# Designing a nanobody against a DUF3297 protein

The target is a DUF3297 domain-containing protein from Pseudoalteromonas.

Target sequence: MTDKTDLPAIPDHLSINPRSKFYNEEILQHDIGVRFKGKERNDVEEYCISEGWIKTAAPKALDRFGQPMLIKSKGEVEVFFR

Starting nanobody, numbered sequentially along the chain: QVQLVESGGGLVQPGGSLRLSCAASGFTLSKNSMGWYRQAPGKQRELVARFVARYGAVYADSVKGRFTISGDNAKNTVYLQMNSLKPEDTAVYYCNARERSGITGRGLGDYWGQGTQVTVSS

Computed backbone of the complex, before any changes:
Amino acid sequence: MTDKTDLPAIPDHLSINPRSKFYNEEILQHDIGVRFKGKERNDVEEYCISEGWIKTAAPKALDRFGQPMLIKSKGEVEVFFR
Amino acid sequence: QVQLVESGGGLVQPGGSLRLSCAASGFTLSKNSMGWYRQAPGKQRELVARFVARYGAVYADSVKGRFTISGDNAKNTVYLQMNSLKPEDTAVYYCNARERSGITGRGLGDYWGQGTQVTVSS
């Protein structure tokens, strides 16, 4: 793992979904933390800092393709490498 | 400490098959945290197949239809079934474990095995 001075820039928009254009395997190889409204979250599947939202999975509600639905929550987003 | 031990590599003729195994110890891992990468001499390490959380398995285009990743959570083990092997599949194959919940890590970082050699040659 590179030291923090060699870390890539944290993207404004990132998704864990490999079919999203915001998926980024290089960034996701790092240990990433997300704070939402001042509290760390461990359930974030997608974020956008500039638009101020996160998306989390609703494991009991499925879309028409059988995947958990994503819930968008609006608020301040801070992202960092741990 | 987390240890990843790959096995199942070897020399095989083109068209042959191999099954790689990666056993994890010192930590309980879900198969959703595991995957396979490979590195041929003079090339960068590349993704072969991995589980991506609830999104299932993803494969490099060069192996789709020939390779299958699977896992057994009770044994802390992930497998790579490699069929219809080609000389271009020759590489050191590495197991990776990356504990995460969505895009966030769980503070354990990223773990790699020491690799197992796969050689496809007549």

Every complex here is modeled, and every binding outcome is a prediction rather than a measurement.

## Round 1

Q: What does I103Y/D110E do in CDR3?

A: Predicted binding is reduced. Binder I103 sits in a largely hydrophobic pocket of target L14, I16, L28, V34, V44 and Y47, while binder D110 has no steady partner. Tyrosine may be too bulky, but the variant cannot be placed reliably and neither replacement is isolated.

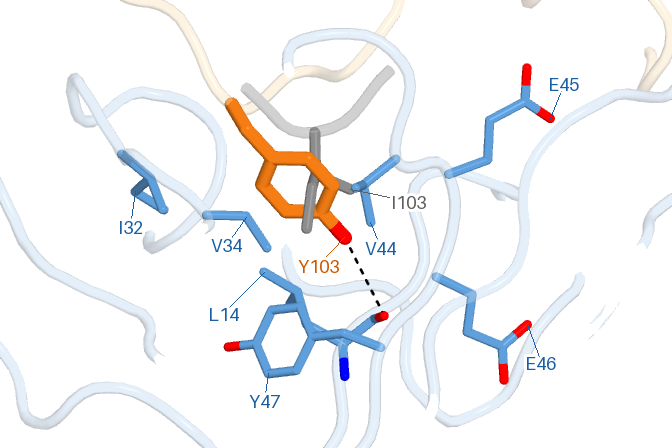
I103Y near target V34, V44 and Y47, with the old side chain gray, the new one orange and target residues blue. Only one of the repeated predictions is pictured each time, with dashes for its possible hydrogen bonds; only those that persist from model to model count as bonds in the text.

## Round 2

Q: How does G107N, also in CDR3, fare?

A: It gives a poorer predicted binder. The glycine has no lasting target contact and the variant's pose is uncertain, so contacts offer no explanation.

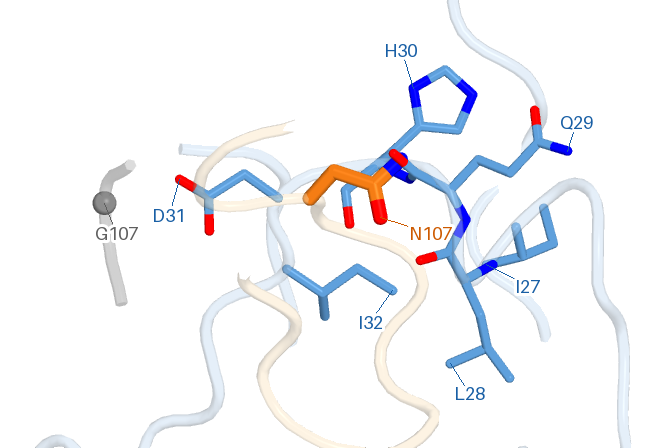
G107N overlaid on the earlier pose, near target Q29, H30 and D31.

## Round 3

Q: What about V52I/Y55V/T104F, spanning CDR2 and CDR3?

A: Predicted binding is greatly reduced. Binder V52 and Y55 cover target I16 and P18, with the tyrosine hydrogen-bonding to target E45, and binder T104 lies against target G33 and V34. Lost ring packing or new crowding could be responsible, but no dependable pose emerges.

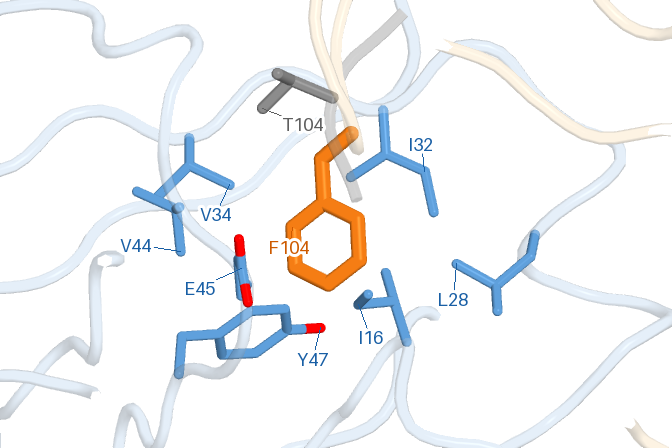
T104F near target I32, V34 and V44.

## Round 4

Q: What follows from V52D/R54Y/S101K in the same loops?

A: The variant is a poorer predicted binder, with no settled pose. It puts charge where valine meets nonpolar target I16 and P18, removes the arginine paired with target E45, and replaces the serine bonded to target N42's backbone. Any of these could hurt.

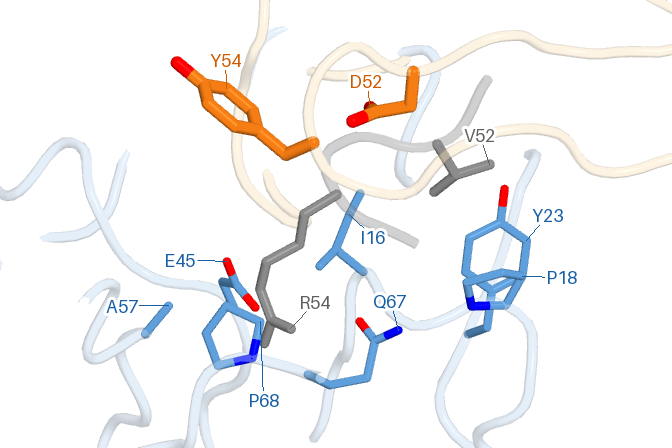
R54Y/V52D overlaid on the earlier pose, near target I16, P18 and E45.

## Round 5

Q: How does I103N do alone?

A: Predicted binding is reduced, so the starting design remains the running best. The new pose is uncertain, but a polar amide is probably a poor substitute for isoleucine in the target's hydrophobic pocket.

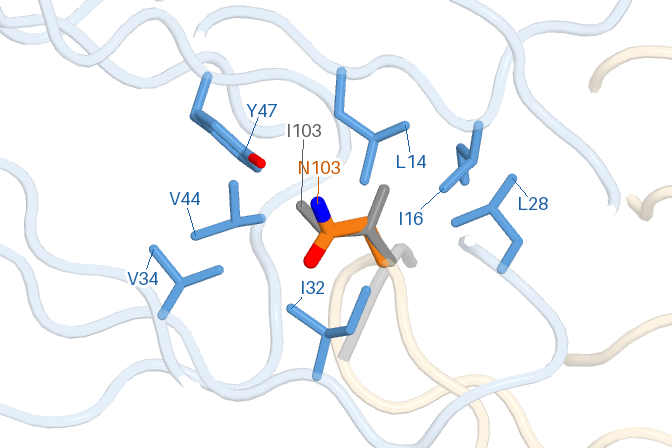
I103N near target L14, I16, L28 and V44.

## Round 6

Q: What happens with Y55W/G105L?

A: Predicted binding is improved, and this becomes the running best. Binder W55 keeps the tyrosine's contacts and reaches target Q67, P68 and L70. Binder L105 rests against target H30 and D31, where glycine offered only a backbone hydrogen bond to target I32. Together, the added packing may outweigh the loss of binder R54's salt bridge to target E45.

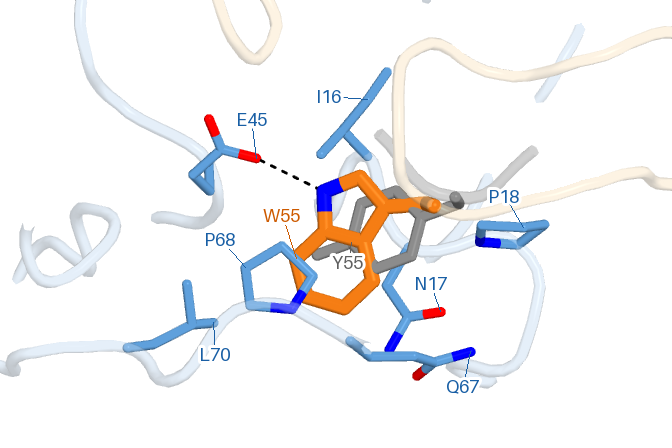
Y55W near target P18, E45, Q67, P68 and L70.

## Round 7

Q: What does V52A do in CDR2?

A: It makes a poorer predicted binder. Valine touches target I16 and Y23, whereas alanine makes no steady contact and is probably too short. Binder W55 also loses target E45, Q67 and P68, although binder R54 regains its salt bridge.

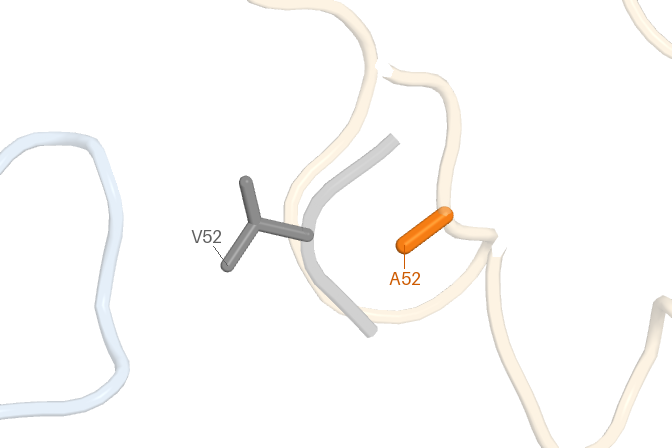
V52A, with the old binder overlaid on the new pose.

## Round 8

Q: How does W55Y/I103A/G107N compare?

A: It is a far better predicted binder and the new running best. The pose shifts: binder A103 only grazes target I16 and E45, while binder L105 takes over the pocket and the backbone hydrogen bond to target V44. Binder N107 gains hydrogen bonds with target Q29 and D31, binder Y55 bonds through its backbone to target R19, and binder R54 pairs with target E45 again.

G107N alone was unfavorable in round 2, so its value seems to depend on the surrounding loop. Likewise, the isoleucine is probably dispensable because leucine can now fill its place.

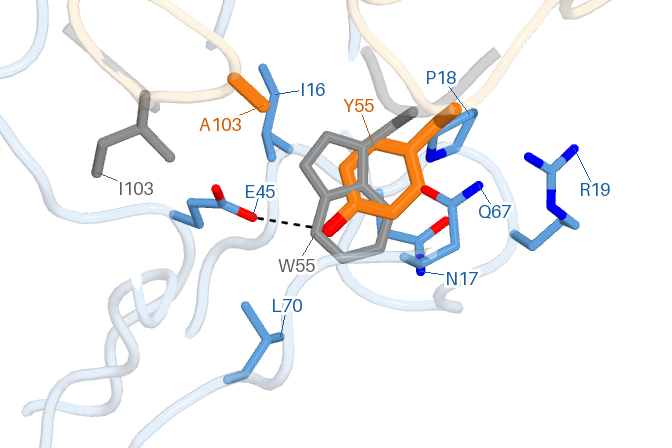
W55Y/I103A near target I16, P18, R19 and E45.

## Round 9

Q: What comes of Y55F/L105I/L108I?

A: Predicted binding is reduced. Binder F55 loses the tyrosine's hydrogen bonds, I105 stays in the pocket with altered contacts, and I108 brushes target D31, against which binder R106 stops packing. Isoleucine's branching may suit this loop less well, though neither isoleucine is tested alone.

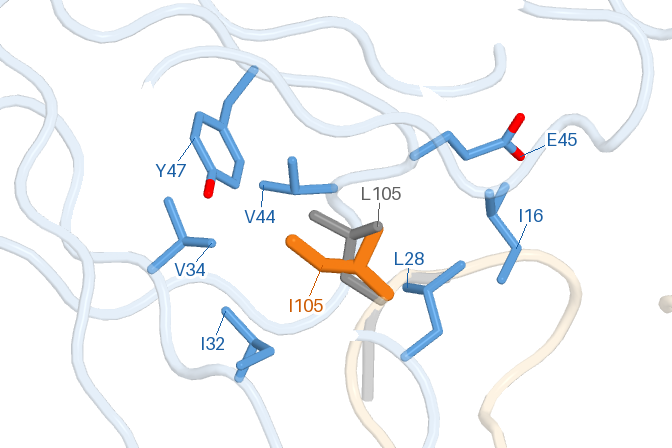
L105I near target L28, I32, V34 and V44.

## Round 10

Q: And A57P/R98P/N107A, across CDR2 and CDR3?

A: This is a much poorer predicted binder. Binder P98 gives up arginine's salt bridge to target E25, and binder Y37 loses its hydrogen bond there. Binder A107 trades the bonds with target Q29 and D31 for a backbone bond with target L28. Position 57 has no steady contact either way, though either proline could strain the binder's backbone.

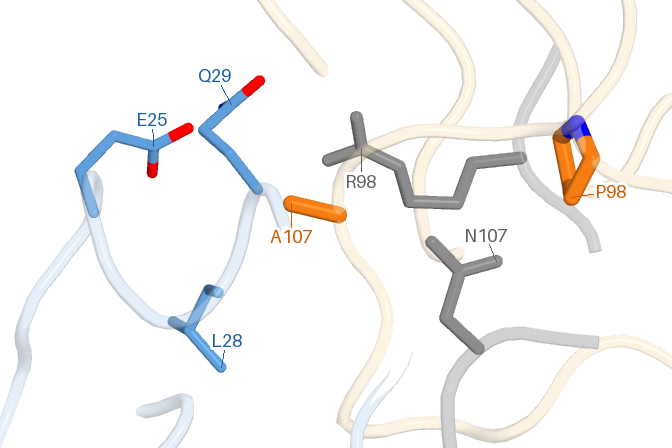
N107A/R98P near target E25, L28 and Q29, with the old binder overlaid on the new pose.

## Round 11

Q: What does Y55F do by itself?

A: Predicted binding is essentially unchanged, and the running best keeps tyrosine. Phenylalanine still covers target I16, N17 and P18 without the hydrogen bonds to target R19 and E45. The ring therefore seems to matter more than the hydroxyl, which points toward the isoleucines in round 9.

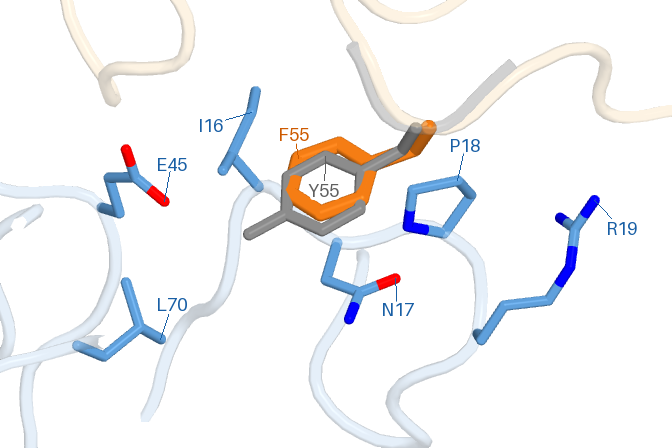
Y55F near target I16, N17, P18 and E45.

## Round 12

Q: Where does R54Y/L105G lead?

A: Predicted binding is sharply reduced, and the binder cannot be positioned with confidence. Tyrosine lacks the charge that pairs with target E45, and glycine has no side chain for the pocket. With alanine at binder position 103, the loop probably has nothing left to fill it.

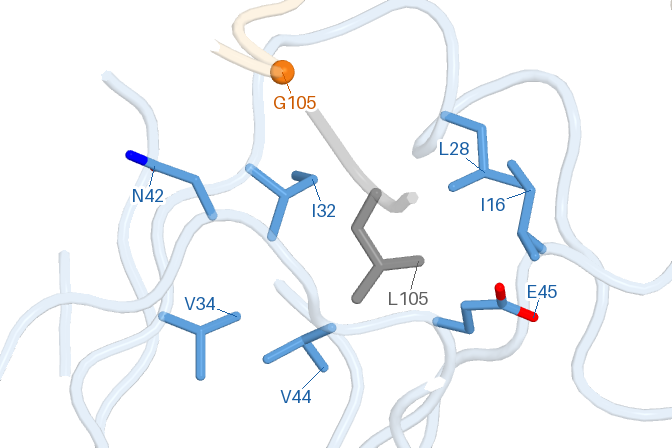
L105G overlaid on the earlier pose, near target I16, I32 and V44.

## Round 13

Q: What is the effect of G56E/A57Q/A103H?

A: The result is a far poorer predicted binder. Binder E56 gains a salt bridge to target R19, while binder Q57 stays free and H103 remains marginal. However, binder V52 loses target I16, and binder R54 loses its bridge to target E45. The new charge pair apparently cannot offset these disturbances.

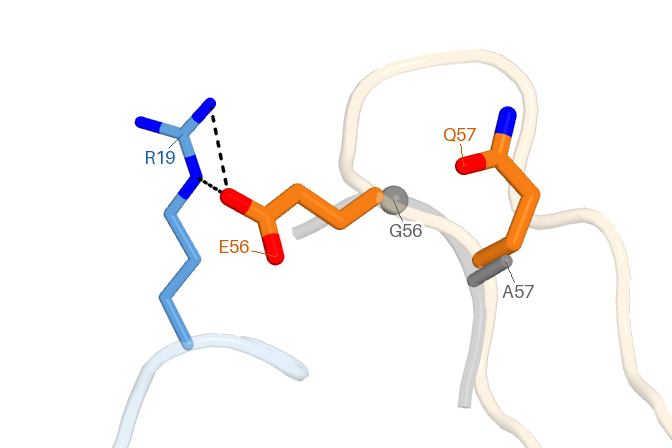
G56E/A57Q near target R19, with the old binder overlaid on the new pose.

## Round 14

Q: How does CDR2 respond to R54K/Y55W?

A: Predicted binding is greatly reduced. Lysine keeps the salt bridge to target E45 but loses target P68. Tryptophan drops the tyrosine's hydrogen bonds without the extra reach seen in round 6, and binder V52 leaves target I16. Since those bonds were expendable in round 11, lost packing is the likelier cause.

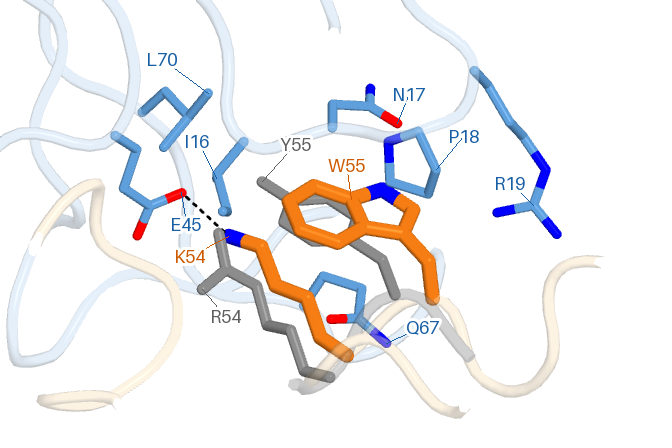
Y55W/R54K near target I16, P18 and E45.

## Round 15

Q: What about T104E/L105I/N107Q in CDR3?

A: It yields a much poorer predicted binder. Binder Q107 keeps asparagine's contacts, while I105 exchanges packing against target I16 and V44 for target L28. Binder E104 brings negative charge beside target D43, where threonine was neutral. Repulsion or altered pocket fit could contribute.

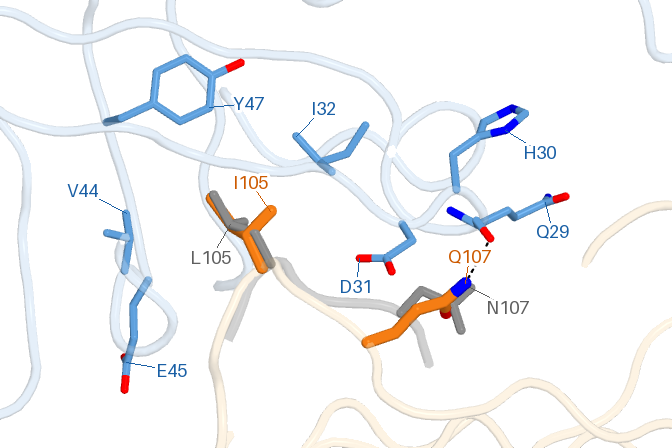
L105I/N107Q near target Q29, D31, I32 and V44.

## Round 16

Q: What does L29F do in CDR1?

A: It produces a better predicted binder, which becomes the running best. Neither side chain steadily touches the target, so contacts do not explain the gain. An effect on the nanobody's own packing is possible.

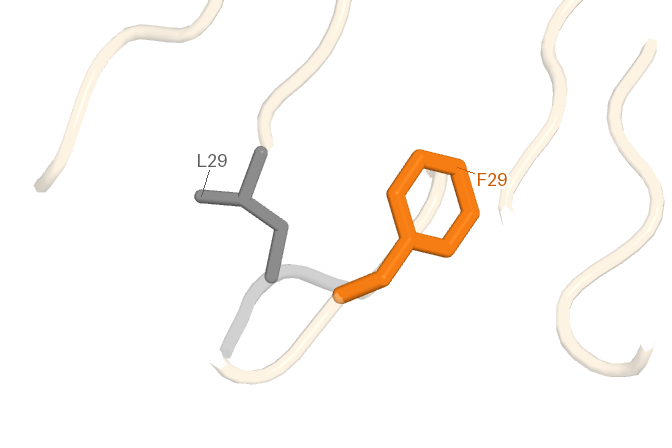
L29F, with no target residue close enough to be drawn.

## Round 17

Q: How does S101G/L105Q/R106E fare in CDR3?

A: Predicted binding is strongly reduced, with no reliable pose. Binder S101 has no steady contact to lose, but L105 fills the pocket and R106 forms a salt bridge with target D31. Making the leucine polar and reversing the arginine's charge are both plausible costs.

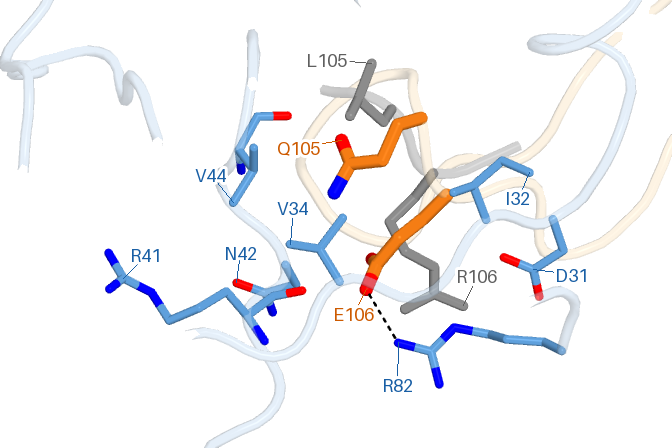
L105Q/R106E near target D31, I32, V44 and R82.

## Round 18

Q: What results from R106H/N107S/L108R?

A: This is a poorer predicted binder. Binder H106 hydrogen-bonds to target D31 and R82 but lacks the salt bridge, binder S107 loses the bond to target Q29's backbone, and binder R108 finds no partner. These losses may outweigh any relief from removing a positive charge near target R82.

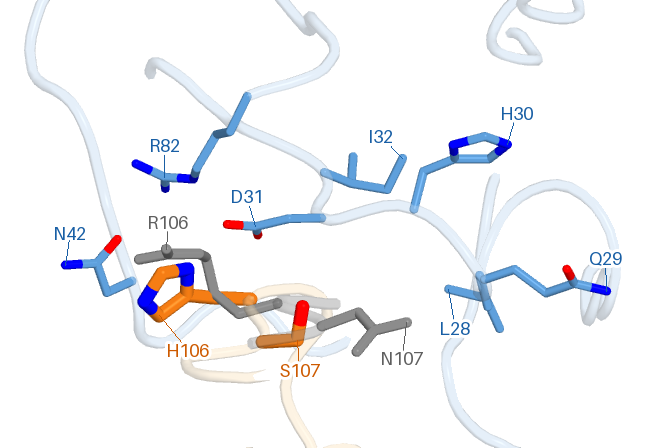
R106H/N107S near target Q29, D31, N42 and R82.

## What the predictions favor

The overall best comes from round 16 and carries L29F/I103A/G105L/G107N. It is a far better predicted binder than the start, with a confidently modeled interface.

Final sequence: QVQLVESGGGLVQPGGSLRLSCAASGFTFSKNSMGWYRQAPGKQRELVARFVARYGAVYADSVKGRFTISGDNAKNTVYLQMNSLKPEDTAVYYCNARERSGATLRNLGDYWGQGTQVTVSS

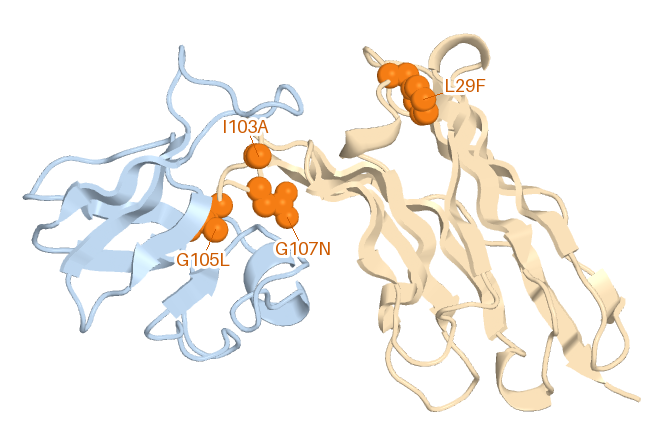
The final complex, with the target pale blue, the binder pale orange and side chains that differ from the start as orange spheres.

The predictions favor an aliphatic side chain in the target pocket around L14, I16, I32, V44 and Y47, best supplied here by binder L105 alongside a small A103. Next to it, they favor positive R106 and hydrogen-bonding N107 facing target D31 and Q29. Binder R98 and framework Y37 engage target E25, while binder F29 helps without direct contact.

In CDR2, they favor nonpolar V52 and an aromatic ring at 55, tyrosine or phenylalanine, over target I16 and P18. Binder R54 supplies both charge for target E45 and packing for target P68.

They disfavor shrinking binder V52 or leaving the pocket without a hydrophobic occupant. With less certainty, because the replacements came in groups, they also argue against isoleucine at binder position 105, acidic residues beside target D31 or D43, and giving up binder arginines 54, 98 or 106.